User: How does a binder cover a patch where exposed nonpolar side chains sit among charged ones? That is the problem posed by a mostly helical site on a bacterial DUF1330 domain-containing protein.

The target sequence is: MLNLLRFAPGGRSSYEEYSRRAAPFLKKYGAELLYAGDGYTPLVAEDDRGWDAVLLVRYPDRKAFSDMVADPEYQKITRLRSEALSEAVLQPTRPWGSRRDA

The starting minibinder, 94 residues long, is: MSKKERKKIVKKFKKELVRRAKKRLLKELPQYKKEIEEDEEFLDLLLRLAEARGENLDDYLKENPNASKKEIQKRLNEGVPYAFMYLSAWLQMD

Co-folded model of the target and the binder:
């Protein structure tokens, strides 16, 4: 799962708090943070399209994703994420040369 | 606010969340119409998301018996895009 983030004013600290609170849920459901980093000015893009942060999270399967997002305790922290961001993309992906089994 | 009134509010909230999320998915992702209408796993996820948000609203109303309709509507307005985002991602996973 690819995450592309633009922070709202003052939103970086709120997103950092969300991330700290979300980490136990990633562990609980077997998800793995493969990459997290700041975005710089894009070298090749249409228009002035840049992102403040890029994250890549691997879920073991669709059930793990659904179980995490449906957890009522996880739902309690999602407002921190929503308020931190002015724009977000959540993009499902599959690695090249692999086939994901359900 | 009475317990009976609180439970009625939460039940209505969950139903409206399900209705609005499903309506948006059908409008924006019509290629998934069969899954949205017929897939048991999809429906289970949609209902579980609504139940989780309903539980959080119930807890809030217990702690804030004078809660305004504005806050309830705010939670519904936040929940619909959130449900749409996760359900649309789920539909596209293998």
């Amino acid at each position: 799962m690819l995450n592309l983030l633009r922070f709202a004013p003052g939103g970086r600290s709120s997103y950092e708090e969300y991330s700290r609170r979300a980490a136990p849920f990633l562990k609980k459901y077997g998800a793995e943070l493969l990459y997290a980093g700041d975005g710089y000015t894009p070298l090749v893009a249409e228009d002035d399209r840049g992102w403040d942060a890029v994250l890549l999270v691997r879920y073991p399967d669709r059930k793990a994703f659904s179980d995490m997002v449906a957890d009522p305790e996880y739902q309690k922290i999602t407002r921190l994420r929503s308020e931190a961001l002015s724009e977000a993309v959540l993009q499902p992906t599959r690695p090249w040369g692999s086939r994901r089994d359900a | 606010m009475s317990k009976k009134e609180r439970k009625k509010i939460v039940k209505k909230f969950k139903k409206e969340l399900v209705r609005r999320a499903k309506k948006r998915l059908l409008k924006e992702l019509p290629q998934y119409k069969k899954e949205i209408e017929e897939d048991e796993e999809f429906l289970d996820l949609l209902l579980r998301l609504a139940e989780a948000r309903g539980e959080n609203l119930d807890d809030y109303l217990k702690e804030n018996p004078n809660a305004s309709k504005k806050e309830i509507q705010k939670r519904l307005n936040e929940g619909v895009p959130y449900a749409f985002m996760y359900l649309s991602a789920w539909l596209q996973m293998d």

Reply: It has to shield nonpolar surface from water while leaving charged groups either solvated or paired. This binder meets the site mainly with its third and fourth helices. All the structures here are predicted, and every change in binding is a model's assessment of them, with nothing measured. Each variant is built on and compared with the best design so far, called the template.

User: What does R53L do in binder helix 3?

Reply: By the model, binding is about as likely as before, so the template stays. Arginine hydrogen-bonds to target Q75 and T78, whereas leucine only grazes Q75. Those bonds may bring little net benefit, since water can also satisfy exposed polar groups.

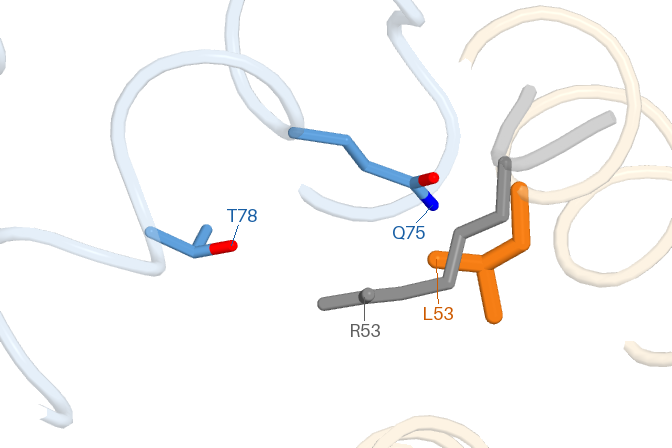
R53L beside target Q75 and T78, with the old side chain gray, the new one orange and target residues blue. Dashes in these pictures mark polar contacts in a single prediction; only those that persist from model to model count as bonds in the text.

User: What about N56L in helix 3 together with W90Y in helix 4?

Reply: The predicted chance of binding hardly moves, and neither is kept. Leucine retains asparagine's contact with target K76 and adds Q75. Tyrosine rests against target R62, as tryptophan does, and also reaches S66. Both could be neutral, or their effects could cancel.

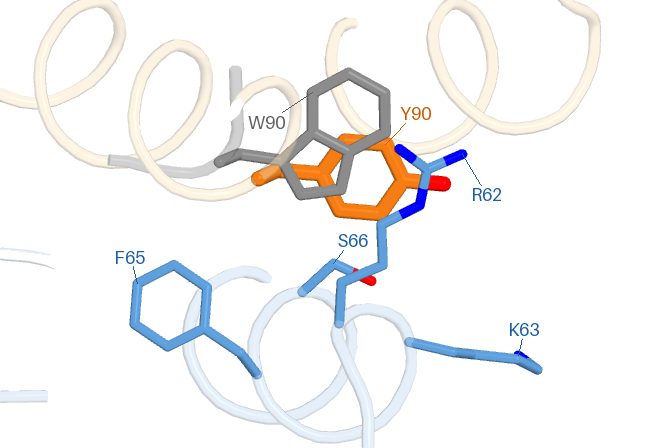
W90Y with target R62, K63, F65 and S66.

User: And E78Q in helix 4?

Reply: The model finds it no more or less likely to bind, and glutamate stays. A salt bridge to target R79 dwindles to a glancing contact, while binder M93 picks up target P92. That charge pair appears dispensable.

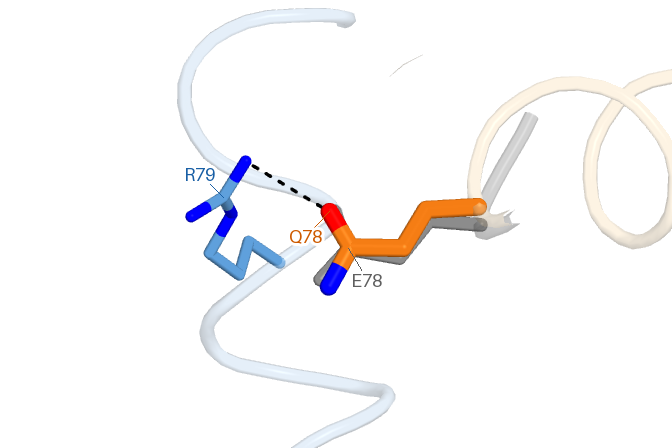
E78Q next to target R79.

User: How does Y86L fare, further along that helix?

Reply: It leaves the modelled likelihood of binding much the same and is not adopted. Tyrosine lies against the target's nonpolar F65, V69 and L90. Leucine keeps the first two, suggesting that an aromatic ring is optional here.

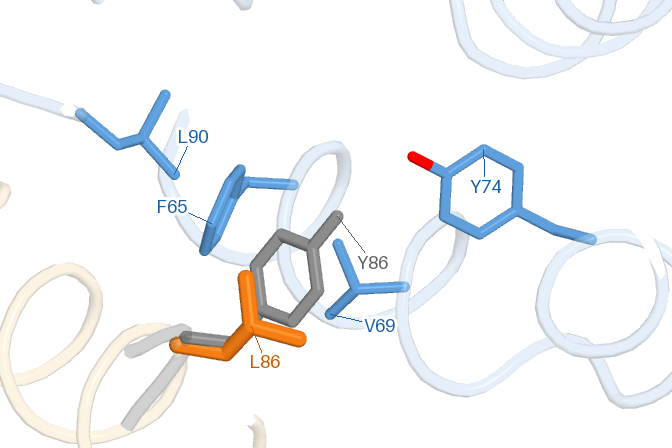
Y86L among target F65, V69, Y74 and L90.

User: What happens with R48W in helix 3?

Reply: This variant is less likely to bind, by the model, so arginine remains. It forms a salt bridge with target D67 and touches A70. With tryptophan, the binder cannot be placed reliably. Losing the charge pair and adding a rigid, bulky ring are both plausible causes.

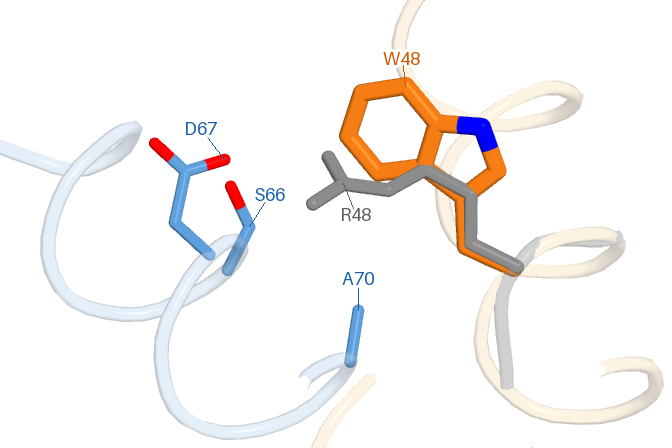
R48W near target S66, D67 and A70.

User: What does W90Q do?

Reply: Binding is predicted to be about equally likely, and the template is unchanged. Glutamine preserves tryptophan's contact with target R62, which seems sufficient in this setting.

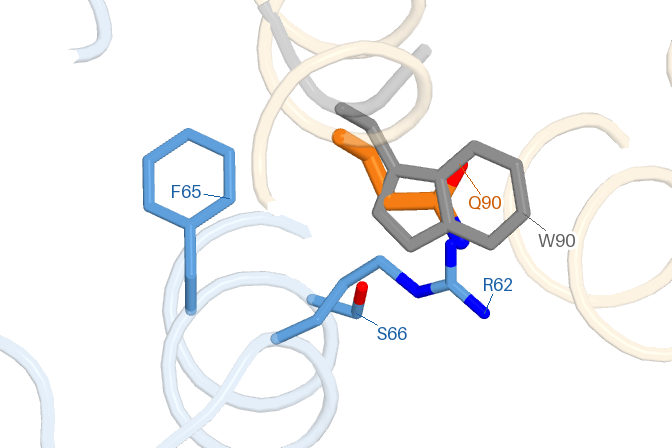
W90Q facing target R62, F65 and S66.

User: And N56V?

Reply: The model rates it more likely to bind, and it becomes the template. Where asparagine touches target K76, valine meets both Q75 and K76. Binder R53 also settles against Q75, while binder L49 loses target V69. Valine's compact branch may suit the carbon stems of these polar target residues. Leucine reaches the same pair without a gain, though its accompanying W90Y clouds that comparison.

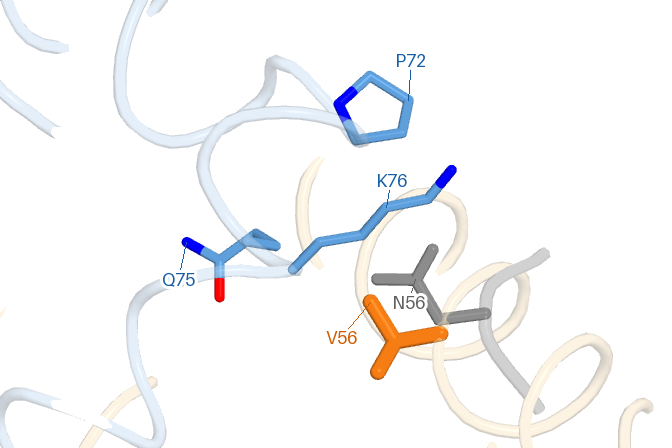
N56V with target P72, Q75 and K76.

User: What follows from M85K in helix 4?

Reply: Binding becomes far less likely in the model, and the replacement is dropped. Methionine lies against L90 on a target strand, while the lysine variant has no dependable predicted arrangement. The probable cost is bringing a charge onto nonpolar surface.

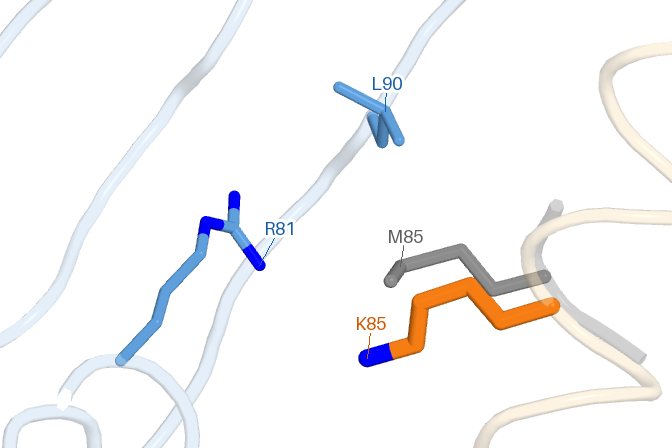
M85K near target R81 and L90.

User: How about A52S in helix 3?

Reply: It is predicted to be less likely to bind, so alanine stays. Its methyl group sits against target A70 and P72, and with serine the binder's placement becomes uncertain. A hydroxyl may lose water there without finding a hydrogen-bond partner.

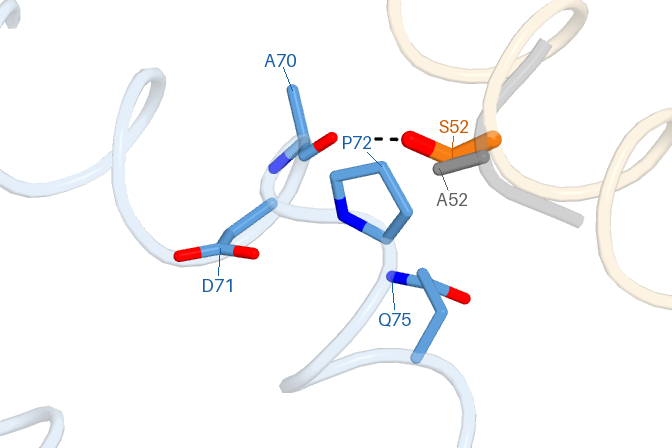
A52S beside target A70, D71, P72 and Q75.

User: And A89T in helix 4?

Reply: The computed chance of binding holds steady, and alanine is retained. Threonine keeps its contacts with target F65 and P92 and adds M1. There seems to be room for a slightly larger side chain, but no reward.

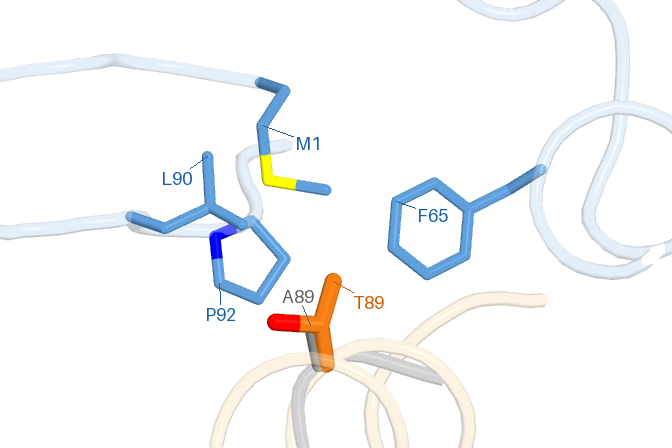
A89T among target M1, F65, L90 and P92.

User: What does V56T do?

Reply: By the model, it makes binding less likely, so valine stays. Valine's contacts with target Q75 and K76 give way to no consistent contact, and binder R53 stops resting against Q75. Threonine has nearly valine's shape, with a hydroxyl in place of a methyl, so nonpolar character probably matters here.

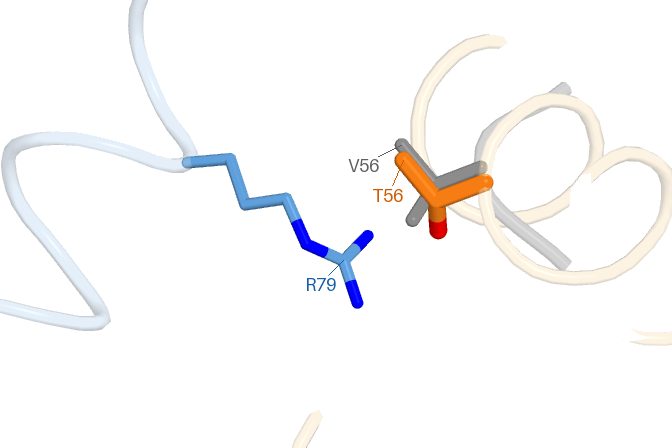
V56T and target R79, with the old binder laid onto the new pose.

User: How does W90Q behave on the template carrying V56?

Reply: Here the variant is less likely to bind, according to the model, and is set aside. Tryptophan touches target R62 and F65 in this template, and the glutamine variant cannot be positioned with confidence. Lost cover over F65 is one possibility, but the contacts do not settle it.

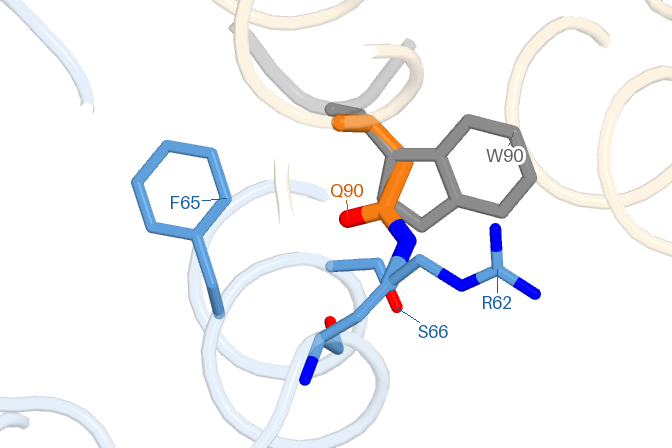
W90Q alongside target R62, F65 and S66.

User: What about A52S combined with R75K in helix 4?

Reply: The pair lowers the predicted likelihood of binding, and neither is kept. Alanine contacts target A70 and P72, while binder R75 sits near the like charge of target R79. The variant's own contacts are too uncertain to read. Lysine retains the positive charge, and A52S is unfavorable alone, so serine could account for the result.

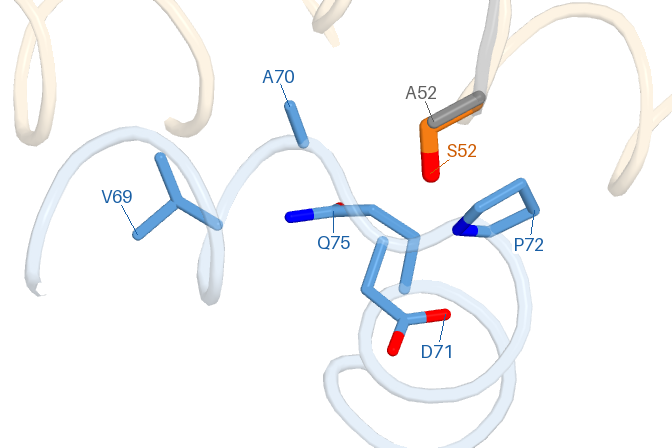
A52S with target V69, A70, D71, P72 and Q75, the variant laid onto the earlier design's pose.

User: And R75W with Y82E, both in helix 4?

Reply: Together they make binding more likely, by the model, and both enter the template. Tryptophan lies against target R79, replacing a close approach of two positive charges. Binder Y82 touches target S82 and hydrogen-bonds to its backbone, and glutamate also forms a hydrogen bond with that serine. Aromatic rings often pair well with arginine, so relief of repulsion plus a new contact is a reasonable explanation, but neither replacement is tested alone.

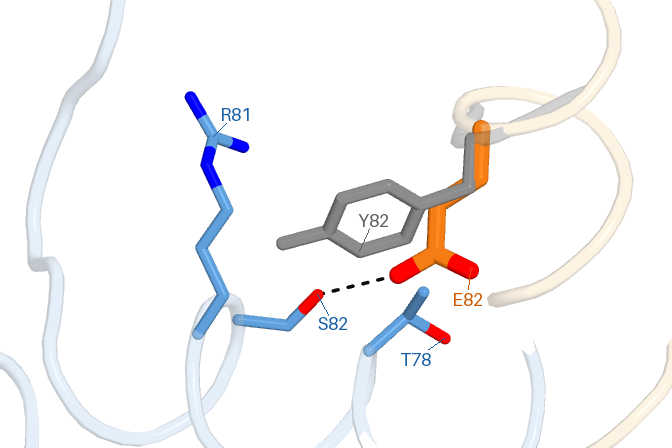
Y82E near target T78, R81 and S82.

User: What does W90Q do with those two in place?

Reply: The model sees essentially no change in the chance of binding, and tryptophan stays. It touches target R62, F65 and S66 and hydrogen-bonds to the R62 backbone. Glutamine keeps only a contact with R62, while binder L49 gains target Q75. Since F65 contact is lost here without penalty, it cannot by itself explain why W90Q differs between templates.

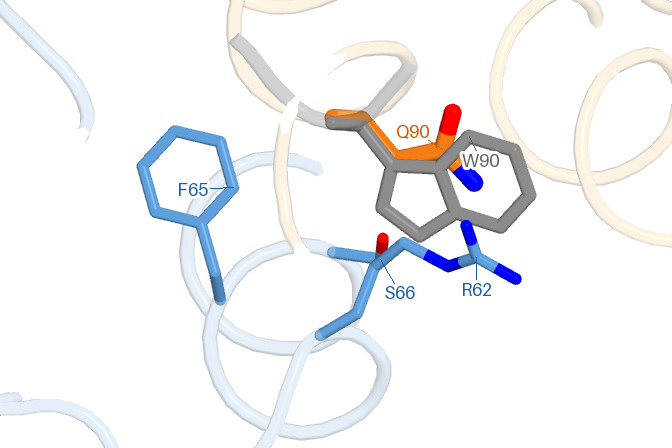
W90Q shown with target R62, F65 and S66.

User: How about D94Q at the binder's tail?

Reply: It is about as likely to bind as the template, by the model, and is not carried forward. The salt bridge to target R94 becomes a hydrogen bond, and binder M93 gains target M1. A neutral polar partner appears adequate.

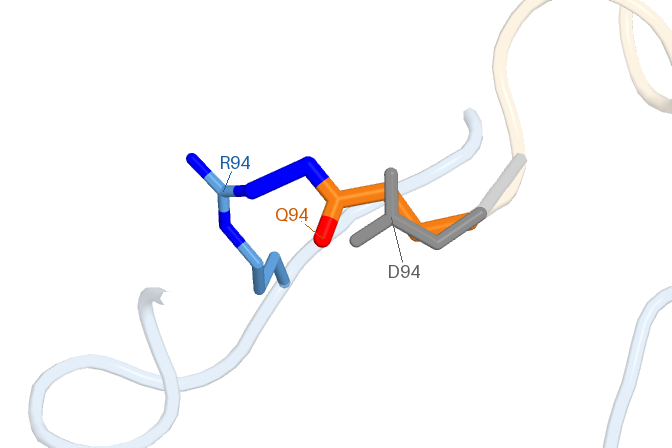
D94Q next to target R94.

User: What happens with Y86A?

Reply: Predicted binding becomes less likely, so tyrosine is retained. It rests on target V69 in this template, whereas alanine scarcely reaches F65 or V69. Binder L49 gains V69, but binder W75 loses target R79. Given that leucine is tolerated on the starting design, this position seems to need nonpolar bulk.

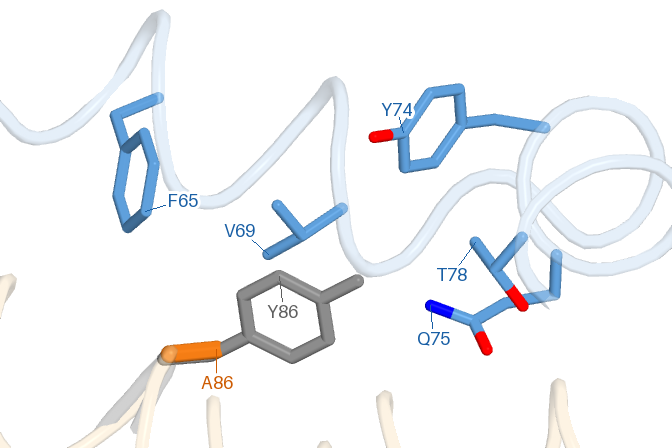
Y86A among target F65, V69, Y74, Q75 and T78.

User: And E55S with V56S in helix 3?

Reply: The model judges this variant less likely to bind, and both are discarded. Glutamate touches target P72 and valine touches Q75 and K76, but neither serine holds a lasting contact. The binder also loses the E41 salt bridge to target R62, the A52 contact with P72 and the R53 hydrogen bond to Q75. New contacts from binder L49 to target V69 and binder M93 to target M1 apparently fail to compensate. The result echoes V56T, although E55S may contribute.

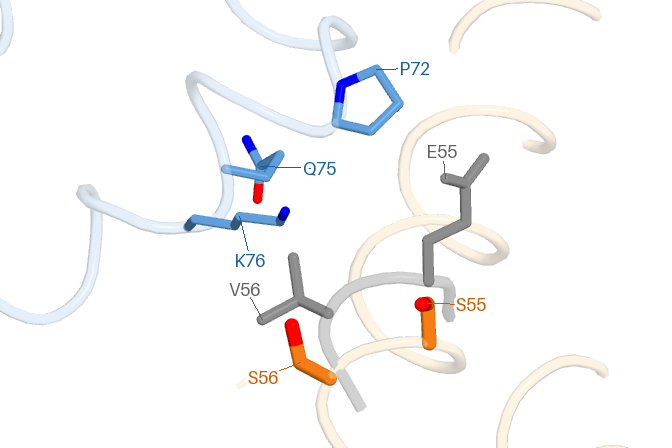
V56S and E55S beside target P72, Q75 and K76.

User: What does L45F do in helix 3?

Reply: It makes the design more likely to bind, by the model, and joins the template. Leucine touches only target S66, while phenylalanine spans S66, V69 and A70. Binder L49 also regains V69, and binder W90 adds a hydrogen bond to S66. The broader ring probably covers this face of the target helix more completely.

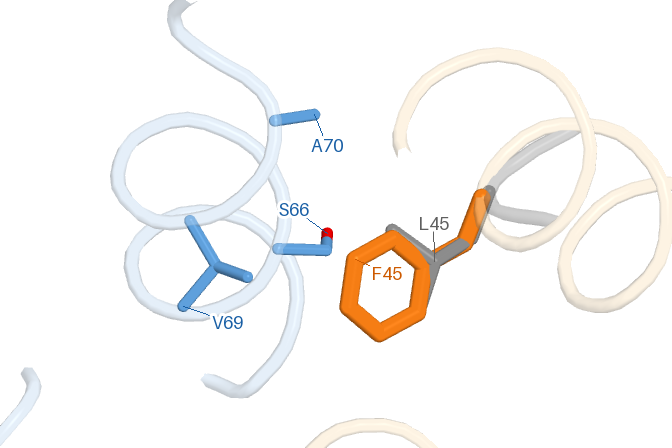
L45F against target S66, V69 and A70.

User: Which design comes out best overall?

Reply: The one carrying L45F, N56V, R75W and Y82E. The model rates it far more likely to bind than the start and is confident in its interface.

Its sequence is: MSKKERKKIVKKFKKELVRRAKKRLLKELPQYKKEIEEDEEFLDFLLRLAEARGEVLDDYLKENPNASKKEIQKWLNEGVPEAFMYLSAWLQMD

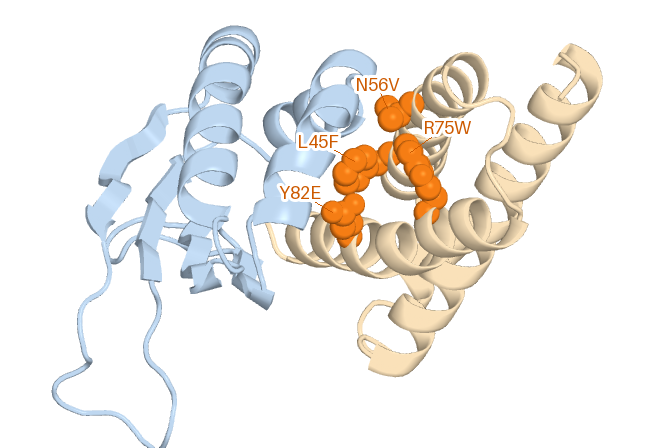
The whole final complex, with the target pale blue, the binder pale orange and side chains that differ from the start as orange spheres.

User: So what does this target want from a binder?

Reply: The predictions favor nonpolar side chains sized to their positions, bordered by compatible charges. On binder helix 3, that means phenylalanine at 45 over target S66, V69 and A70, alanine at 52 against target A70 and P72, and valine at 56 along target Q75 and K76. Arginine at 48, paired with target D67, is preferred to tryptophan.

On helix 4, they favor methionine at 85 against target L90 and a sizeable hydrophobic side chain at 86 near target V69. Tryptophan at 75 by target R79 and glutamate at 82 by target S82 are supported as a pair. Tryptophan is the safer choice at 90, since glutamine matches it on only some templates.

The model is indifferent to the replacements tried at binder positions 53, 78, 89 and 94, so a visible hydrogen bond or salt bridge need not be important. What it disfavors is a positive charge at 85 above all, along with hydroxyl-bearing replacements at 52 or 56, a bulky neutral ring at 48 and trimming 86 to alanine.